Biochemist: The target is a Streptomyces aldo/keto reductase, with this sequence: MSSASRAGTSRGGVTPGHPVSVLQTEYSLAGRGVEDKILPTCRELGIGFVARGPLSRGLLGGQILADEDLATDDLRRFLPRFEPADLAVNGAIVARLGEVALEKGCSTAQLALAWLVAQGVVPIPGSQTRRDFEENAAALHVDLTPADLARIEAFAPPGAFAGERFRAGLMHLVEDE

The starting binder is: RLEIFIFVDDDDGDGFVHALAFEDGIPIPAFGAPDDDDDDDNVYDVVVLPLGSNEPERLRVRVVR

All structures and binding effects here are computed, and would need experiments to confirm them.

First, what happens with glycine in place of the binder's Phe5, serine in place of Asp14 and tyrosine in place of Phe31?

Structural biologist: Phe5 rests on target Arg6, Asp14 grazes Gln128, and Phe31 nestles among Pro125, Phe133, Asn136, Ala137 and Leu140. Predicted affinity decreases sharply. Tyrosine keeps those neighbours and serine hydrogen-bonds to Gln128, but glycine loses Arg6 and the binder shifts. Flexible glycine may loosen its strand.

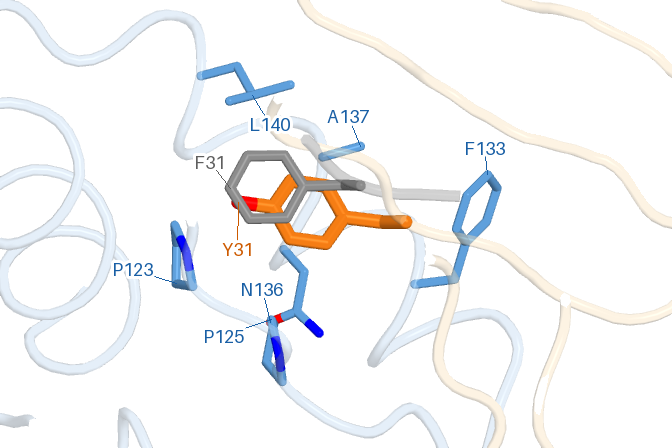
Tyrosine (orange) in place of Phe31 (gray), near target Pro125, Phe133 and Leu140 (blue). Each close-up shows one of several predicted models, with close polar atoms joined by dashes; the text goes by what most predictions agree on, which may be fewer bonds.

Biochemist: And leucine in place of both Phe7 and Phe22, with alanine in place of Phe31?

Structural biologist: The first two contact target Ala4 and Val22, respectively. This candidate is far less likely to bind, by the model. No reliable placement emerges, perhaps because so much hydrophobic surface disappears.

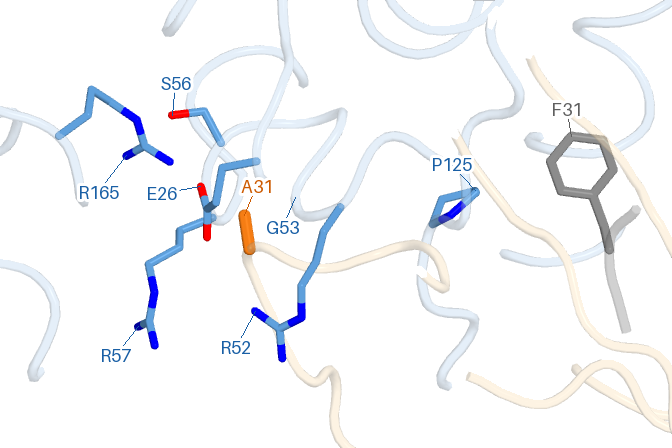
Alanine in place of Phe31, overlaid on the earlier pose, with target Arg52 and Pro125.

Biochemist: What about aspartate in place of Gly13, isoleucine in place of Phe16 and isoleucine in place of Ala33?

Structural biologist: Gly13 has no stable partner, Phe16 lies against target Gly126 and Gln128, and Ala33 meets Phe133. The combination is predicted to boost binding and becomes the best design so far. Asp13 brushes Gln128, Ile16 keeps the same partners, and Ile33 adds Ser127, Thr129 and Arg130. Fuller packing plausibly helps, although binder Arg58 leaves Phe133.

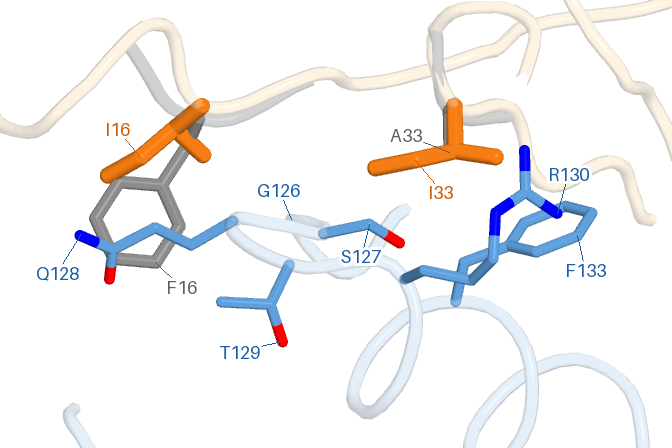
Isoleucine in place of Ala33 and Phe16, beside target Gly126 through Arg130 and Phe133.

Biochemist: From there, glutamine in place of both Asp9 and Pro29, and tyrosine in place of Asp13?

Structural biologist: The originals touch target Met1, Leu140 and, lightly, Gln128. The predicted effect is strongly negative. Gln29 adds Val122 and a hydrogen bond to Val121's backbone, but the other two lose contact. Backbone bonds to target Ser5 and Ala7 also vanish, suggesting disrupted strand pairing.

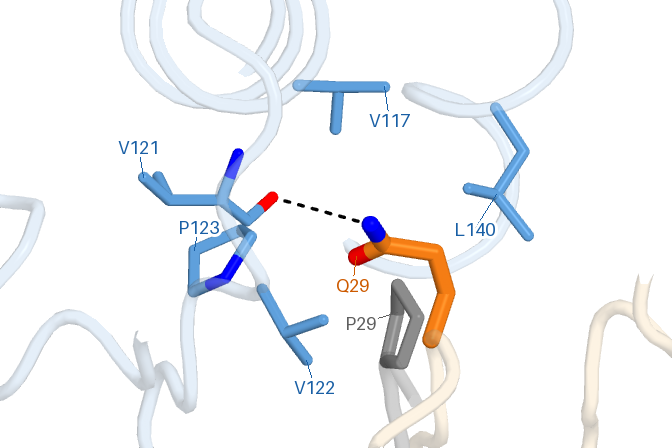
Glutamine in place of Pro29, near target Val121, Val122 and Leu140.

Biochemist: How about glutamate in place of both Asp10 and Asp36, and aspartate in place of Pro27?

Structural biologist: Asp10 hydrogen-bonds to target Ser2, Asp36 forms a salt bridge with Arg130, and Pro27 sits against Val22, Gly48 and Val122. The changes are predicted to be very damaging, leaving the binder's position uncertain. A charge in that nonpolar patch is a plausible cause.

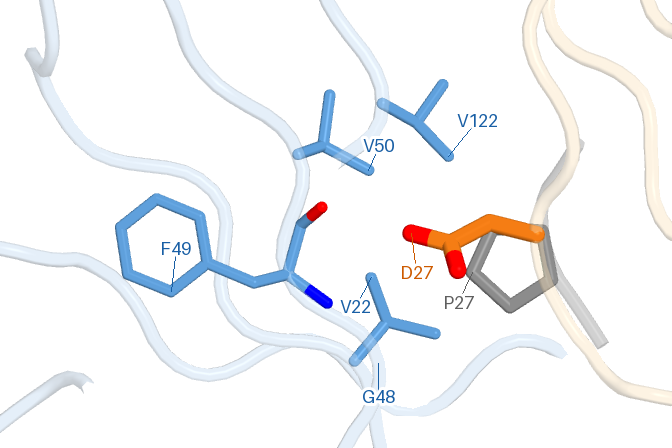
Aspartate in place of Pro27, overlaid on the earlier pose, near target Val22, Gly48 and Val122.

Biochemist: Suppose we put leucine in place of Val8, valine in place of Ile33 and threonine in place of Leu49?

Structural biologist: Val8 pairs with target Ser3's backbone, Ile33 reaches from Ser127 to Phe133, and Leu49 covers Leu140. Predicted affinity decreases greatly. Leu8 loses the pairing, Val33 gives up Ser127 and Thr129, and Thr49 only skims Leu140. These losses probably add up.

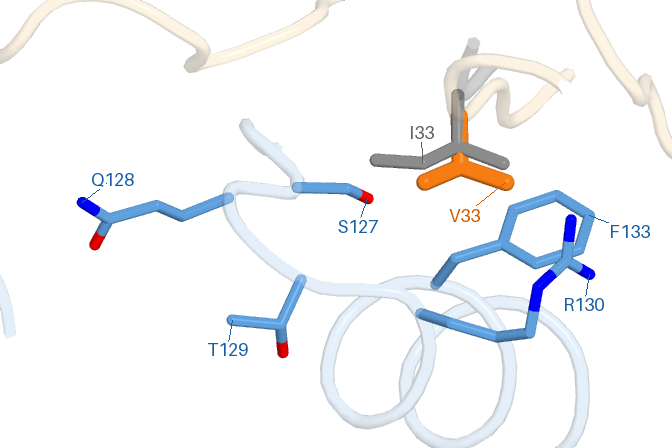
Valine in place of Ile33, beside target Ser127, Thr129, Arg130 and Phe133.

Biochemist: And glutamine in place of Leu2, leucine in place of Asp13 and valine in place of Ile16?

Structural biologist: Leu2 grazes target Gly8 through Ser10, Asp13 grazes Gln128, and Ile16 contacts Gly126 and Gln128. The set is predicted to be tolerated, without gain, so we keep the best design so far. Valine retains both partners, and the faint contacts lost at the other positions seem dispensable.

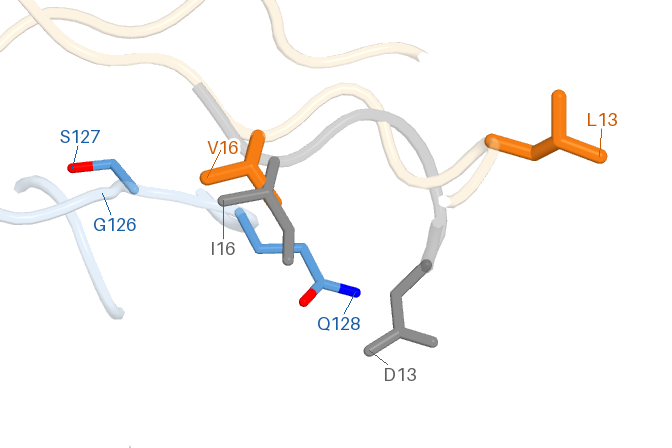
Valine in place of Ile16 and leucine in place of Asp13, near target Gly126 and Gln128.

Biochemist: What of tyrosine in place of Asp10, alanine in place of Val47 and isoleucine in place of Leu49?

Structural biologist: Asp10 bonds to target Ser2, Val47 touches Phe133 and Ala137, and Leu49 meets Leu140. This candidate is predicted to diminish binding. Isoleucine keeps Leu140, but Tyr10 trades Ser2 for a backbone bond to Met1, and alanine no longer reaches Ala137, possibly leaving a gap.

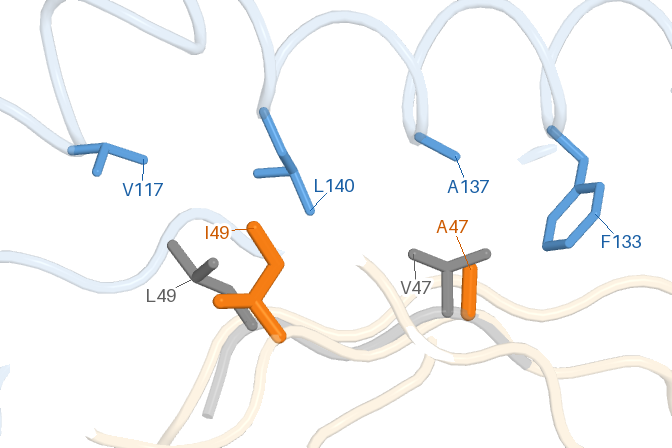
Alanine in place of Val47 and isoleucine in place of Leu49, near target Phe133, Ala137 and Leu140.

Biochemist: Next, phenylalanine in place of both His18 and Leu20, with isoleucine in place of Val64?

Structural biologist: His18 contacts target Met1 and Ile124 through Gly126, Leu20 contacts Val50, and Val64 pairs with Arg6's backbone. The predicted effect is negative. Ile64 keeps its pairing, but Phe18 loses Met1, Phe20 swaps Val50 for Ile124, and binder Pro29 leaves Leu140. The bulkier rings may displace the sheet.

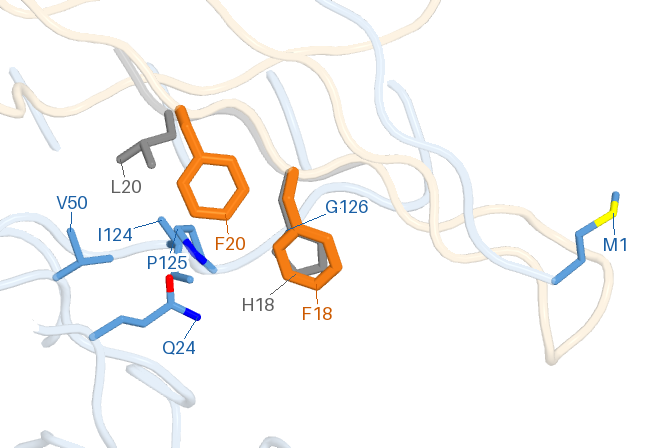
Phenylalanine in place of His18 and Leu20, near target Met1, Val50 and Ile124.

Biochemist: What about proline in place of both Asp14 and Gly15, and arginine in place of His18?

Structural biologist: Asp14 and Gly15 skim target Gln128 and Ser127, while His18 lies along Ile124 through Gly126 and touches Met1. Predicted affinity increases, making this the best design so far. Pro14 packs against Gln128 and gains a backbone hydrogen bond to it, Pro15 stays peripheral, and Arg18 keeps all but Met1. The prolines may stiffen the loop, though no change is isolated.

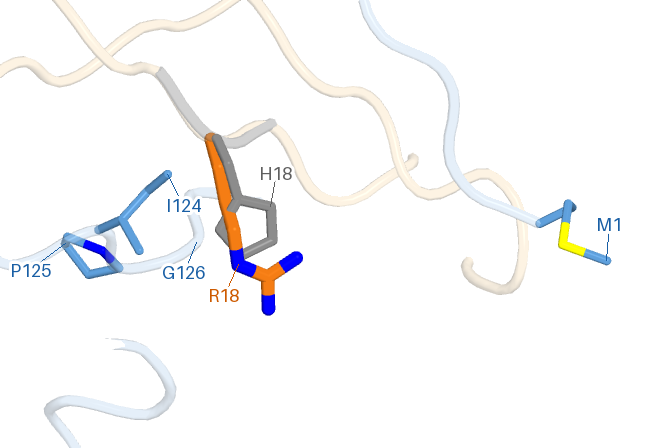
Arginine in place of His18, near target Met1 and Ile124 through Gly126.

Biochemist: Building on that, isoleucine in place of both Pro27 and Arg58, and tryptophan in place of Phe31?

Structural biologist: Pro27 occupies the target's Val22 patch, Arg58 pairs with Glu134, and Phe31 sits between Pro125 and the helix bearing Phe133. Binding is much less likely, by the model. Ile27 exchanges Val22 for Val50, tryptophan exchanges Phe133 for Pro123, and the salt bridge disappears. Tryptophan may be too large here.

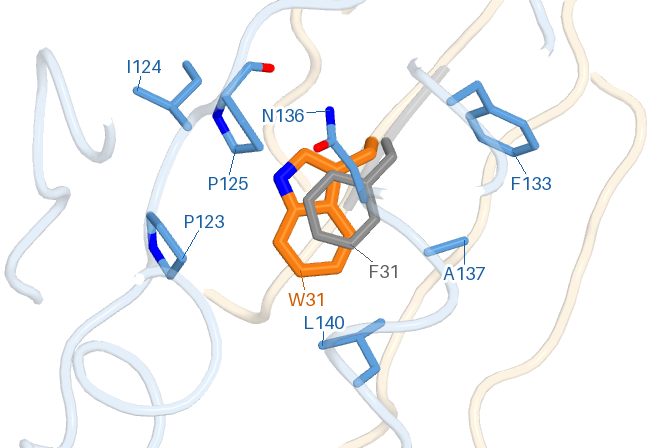
Tryptophan in place of Phe31, near target Pro123, Pro125, Phe133 and Leu140.

Biochemist: And glutamine in place of Arg1, tyrosine in place of Phe5 and serine in place of Asp9?

Structural biologist: Arg1 hydrogen-bonds to target Ser10, Phe5 rests on Arg6, and Asp9 brushes Ser2. The predicted effect is about neutral, so nothing is carried forward. Gln1 and Ser9 make only glancing contacts, while tyrosine's ring still meets Arg6, which may suffice.

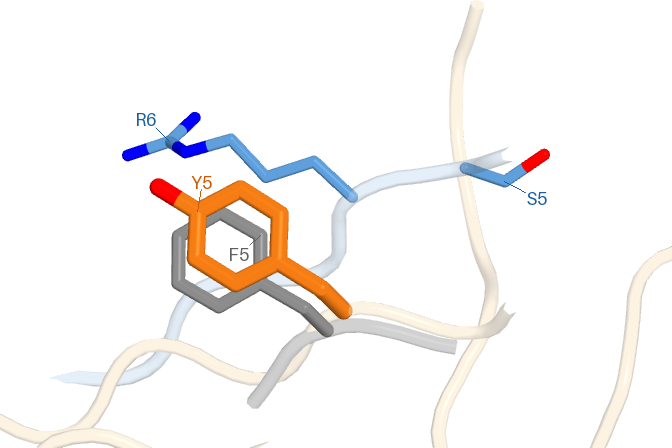
Tyrosine in place of Phe5, beside target Ser5 and Arg6.

Biochemist: How about glycine in place of Asp13, tyrosine in place of Arg18 and arginine in place of Ile33?

Structural biologist: Asp13 grazes target Gln128, Arg18 follows Ile124 through Gly126, and Ile33 contacts Ser127, Thr129, Arg130 and Phe133. This candidate is predicted to be damaging. Tyrosine keeps its partners, but Gly13 and binder Pro14 pull away from Gln128. Arg33 loses Ser127 and may be repelled by Arg130.

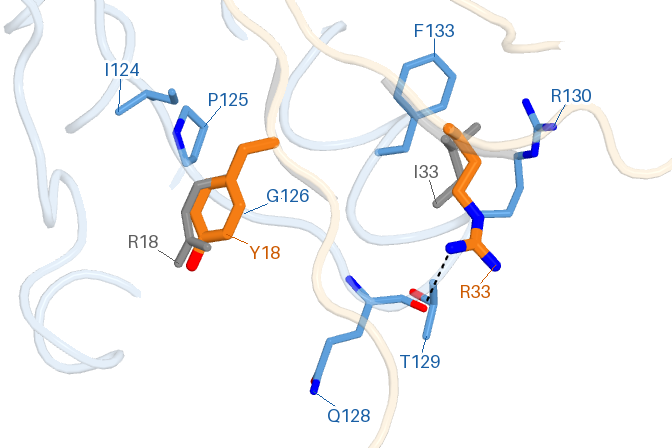
Arginine in place of Ile33 and tyrosine in place of Arg18, near target Pro125, Arg130 and Phe133.

Biochemist: Suppose we put tyrosine in place of Ile28, arginine in place of Val47 and isoleucine in place of Val64?

Structural biologist: Ile28 and Val64 just reach target Val122 and Arg6, while Val47 contacts Phe133 and Ala137. The changes are predicted to diminish binding severely. Tyr28 stays marginal and Ile64 loses contact. Arg47 keeps valine's partners and pairs with Glu134, but binder Arg58 loses that bridge, suggesting the arginines compete.

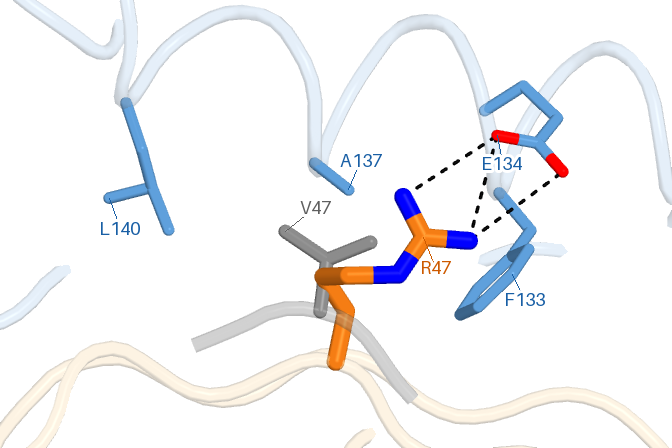
Arginine in place of Val47, near target Phe133, Glu134 and Ala137.

Biochemist: What about valine in place of Ile6, phenylalanine in place of Ile16 and lysine in place of Phe22?

Structural biologist: Ile6 brushes target Ala4 and Ser5, Ile16 meets Gly126 and Gln128, and Phe22 covers Val22. Predicted affinity decreases. Phe16 keeps its partners, but Val6 loses contact, lysine only skims Val22, and binder Leu20 leaves Val50. Charged lysine probably suits this hydrophobic surface poorly.

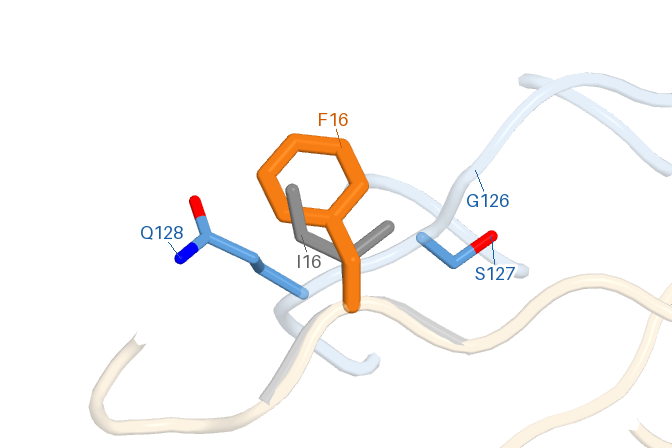
Phenylalanine in place of Ile16, beside target Gly126 through Gln128.

Biochemist: Which design is best overall?

Structural biologist: The one adding Asp13, Pro14, Pro15, Ile16, Arg18 and Ile33 to the start, with a confidently predicted interface: RLEIFIFVDDDDDPPIVRALAFEDGIPIPAFGIPDDDDDDDNVYDVVVLPLGSNEPERLRVRVVR

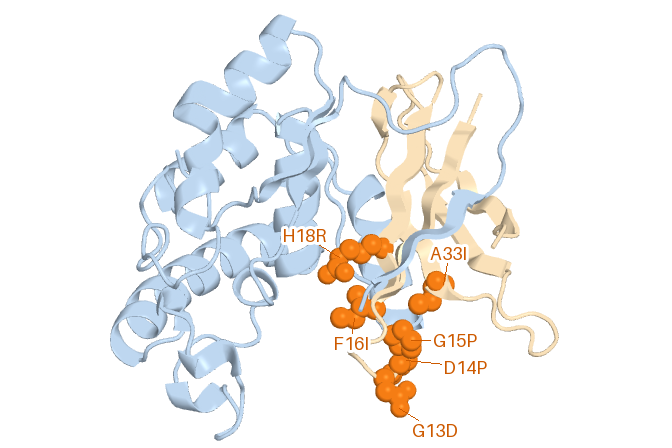
The final complex, target pale blue and binder pale orange, with changed side chains as orange spheres.

Biochemist: So what does this target want?

Structural biologist: Changes came in groups, so individual preferences are inferences. The predictions favor hydrophobic side chains of matched size: binder Phe31, Ile33, Val47 and Leu49 along the target helix from Arg130 to Leu140, and Leu20, Phe22 and Pro27 over target Val50, Val22 and Val122. Binder Val17 pairs with Ser127's backbone, beside a proline-rich loop meeting Gln128. Binder Asp36 and Asp45 complement target Arg130, and Arg58 complements Glu134. Position 5 accepts either phenylalanine or tyrosine, and position 16 isoleucine or valine. The predictions argue against charges on the hydrophobic patches, shrinking or enlarging the central side chains, and disturbing the binder's first strand.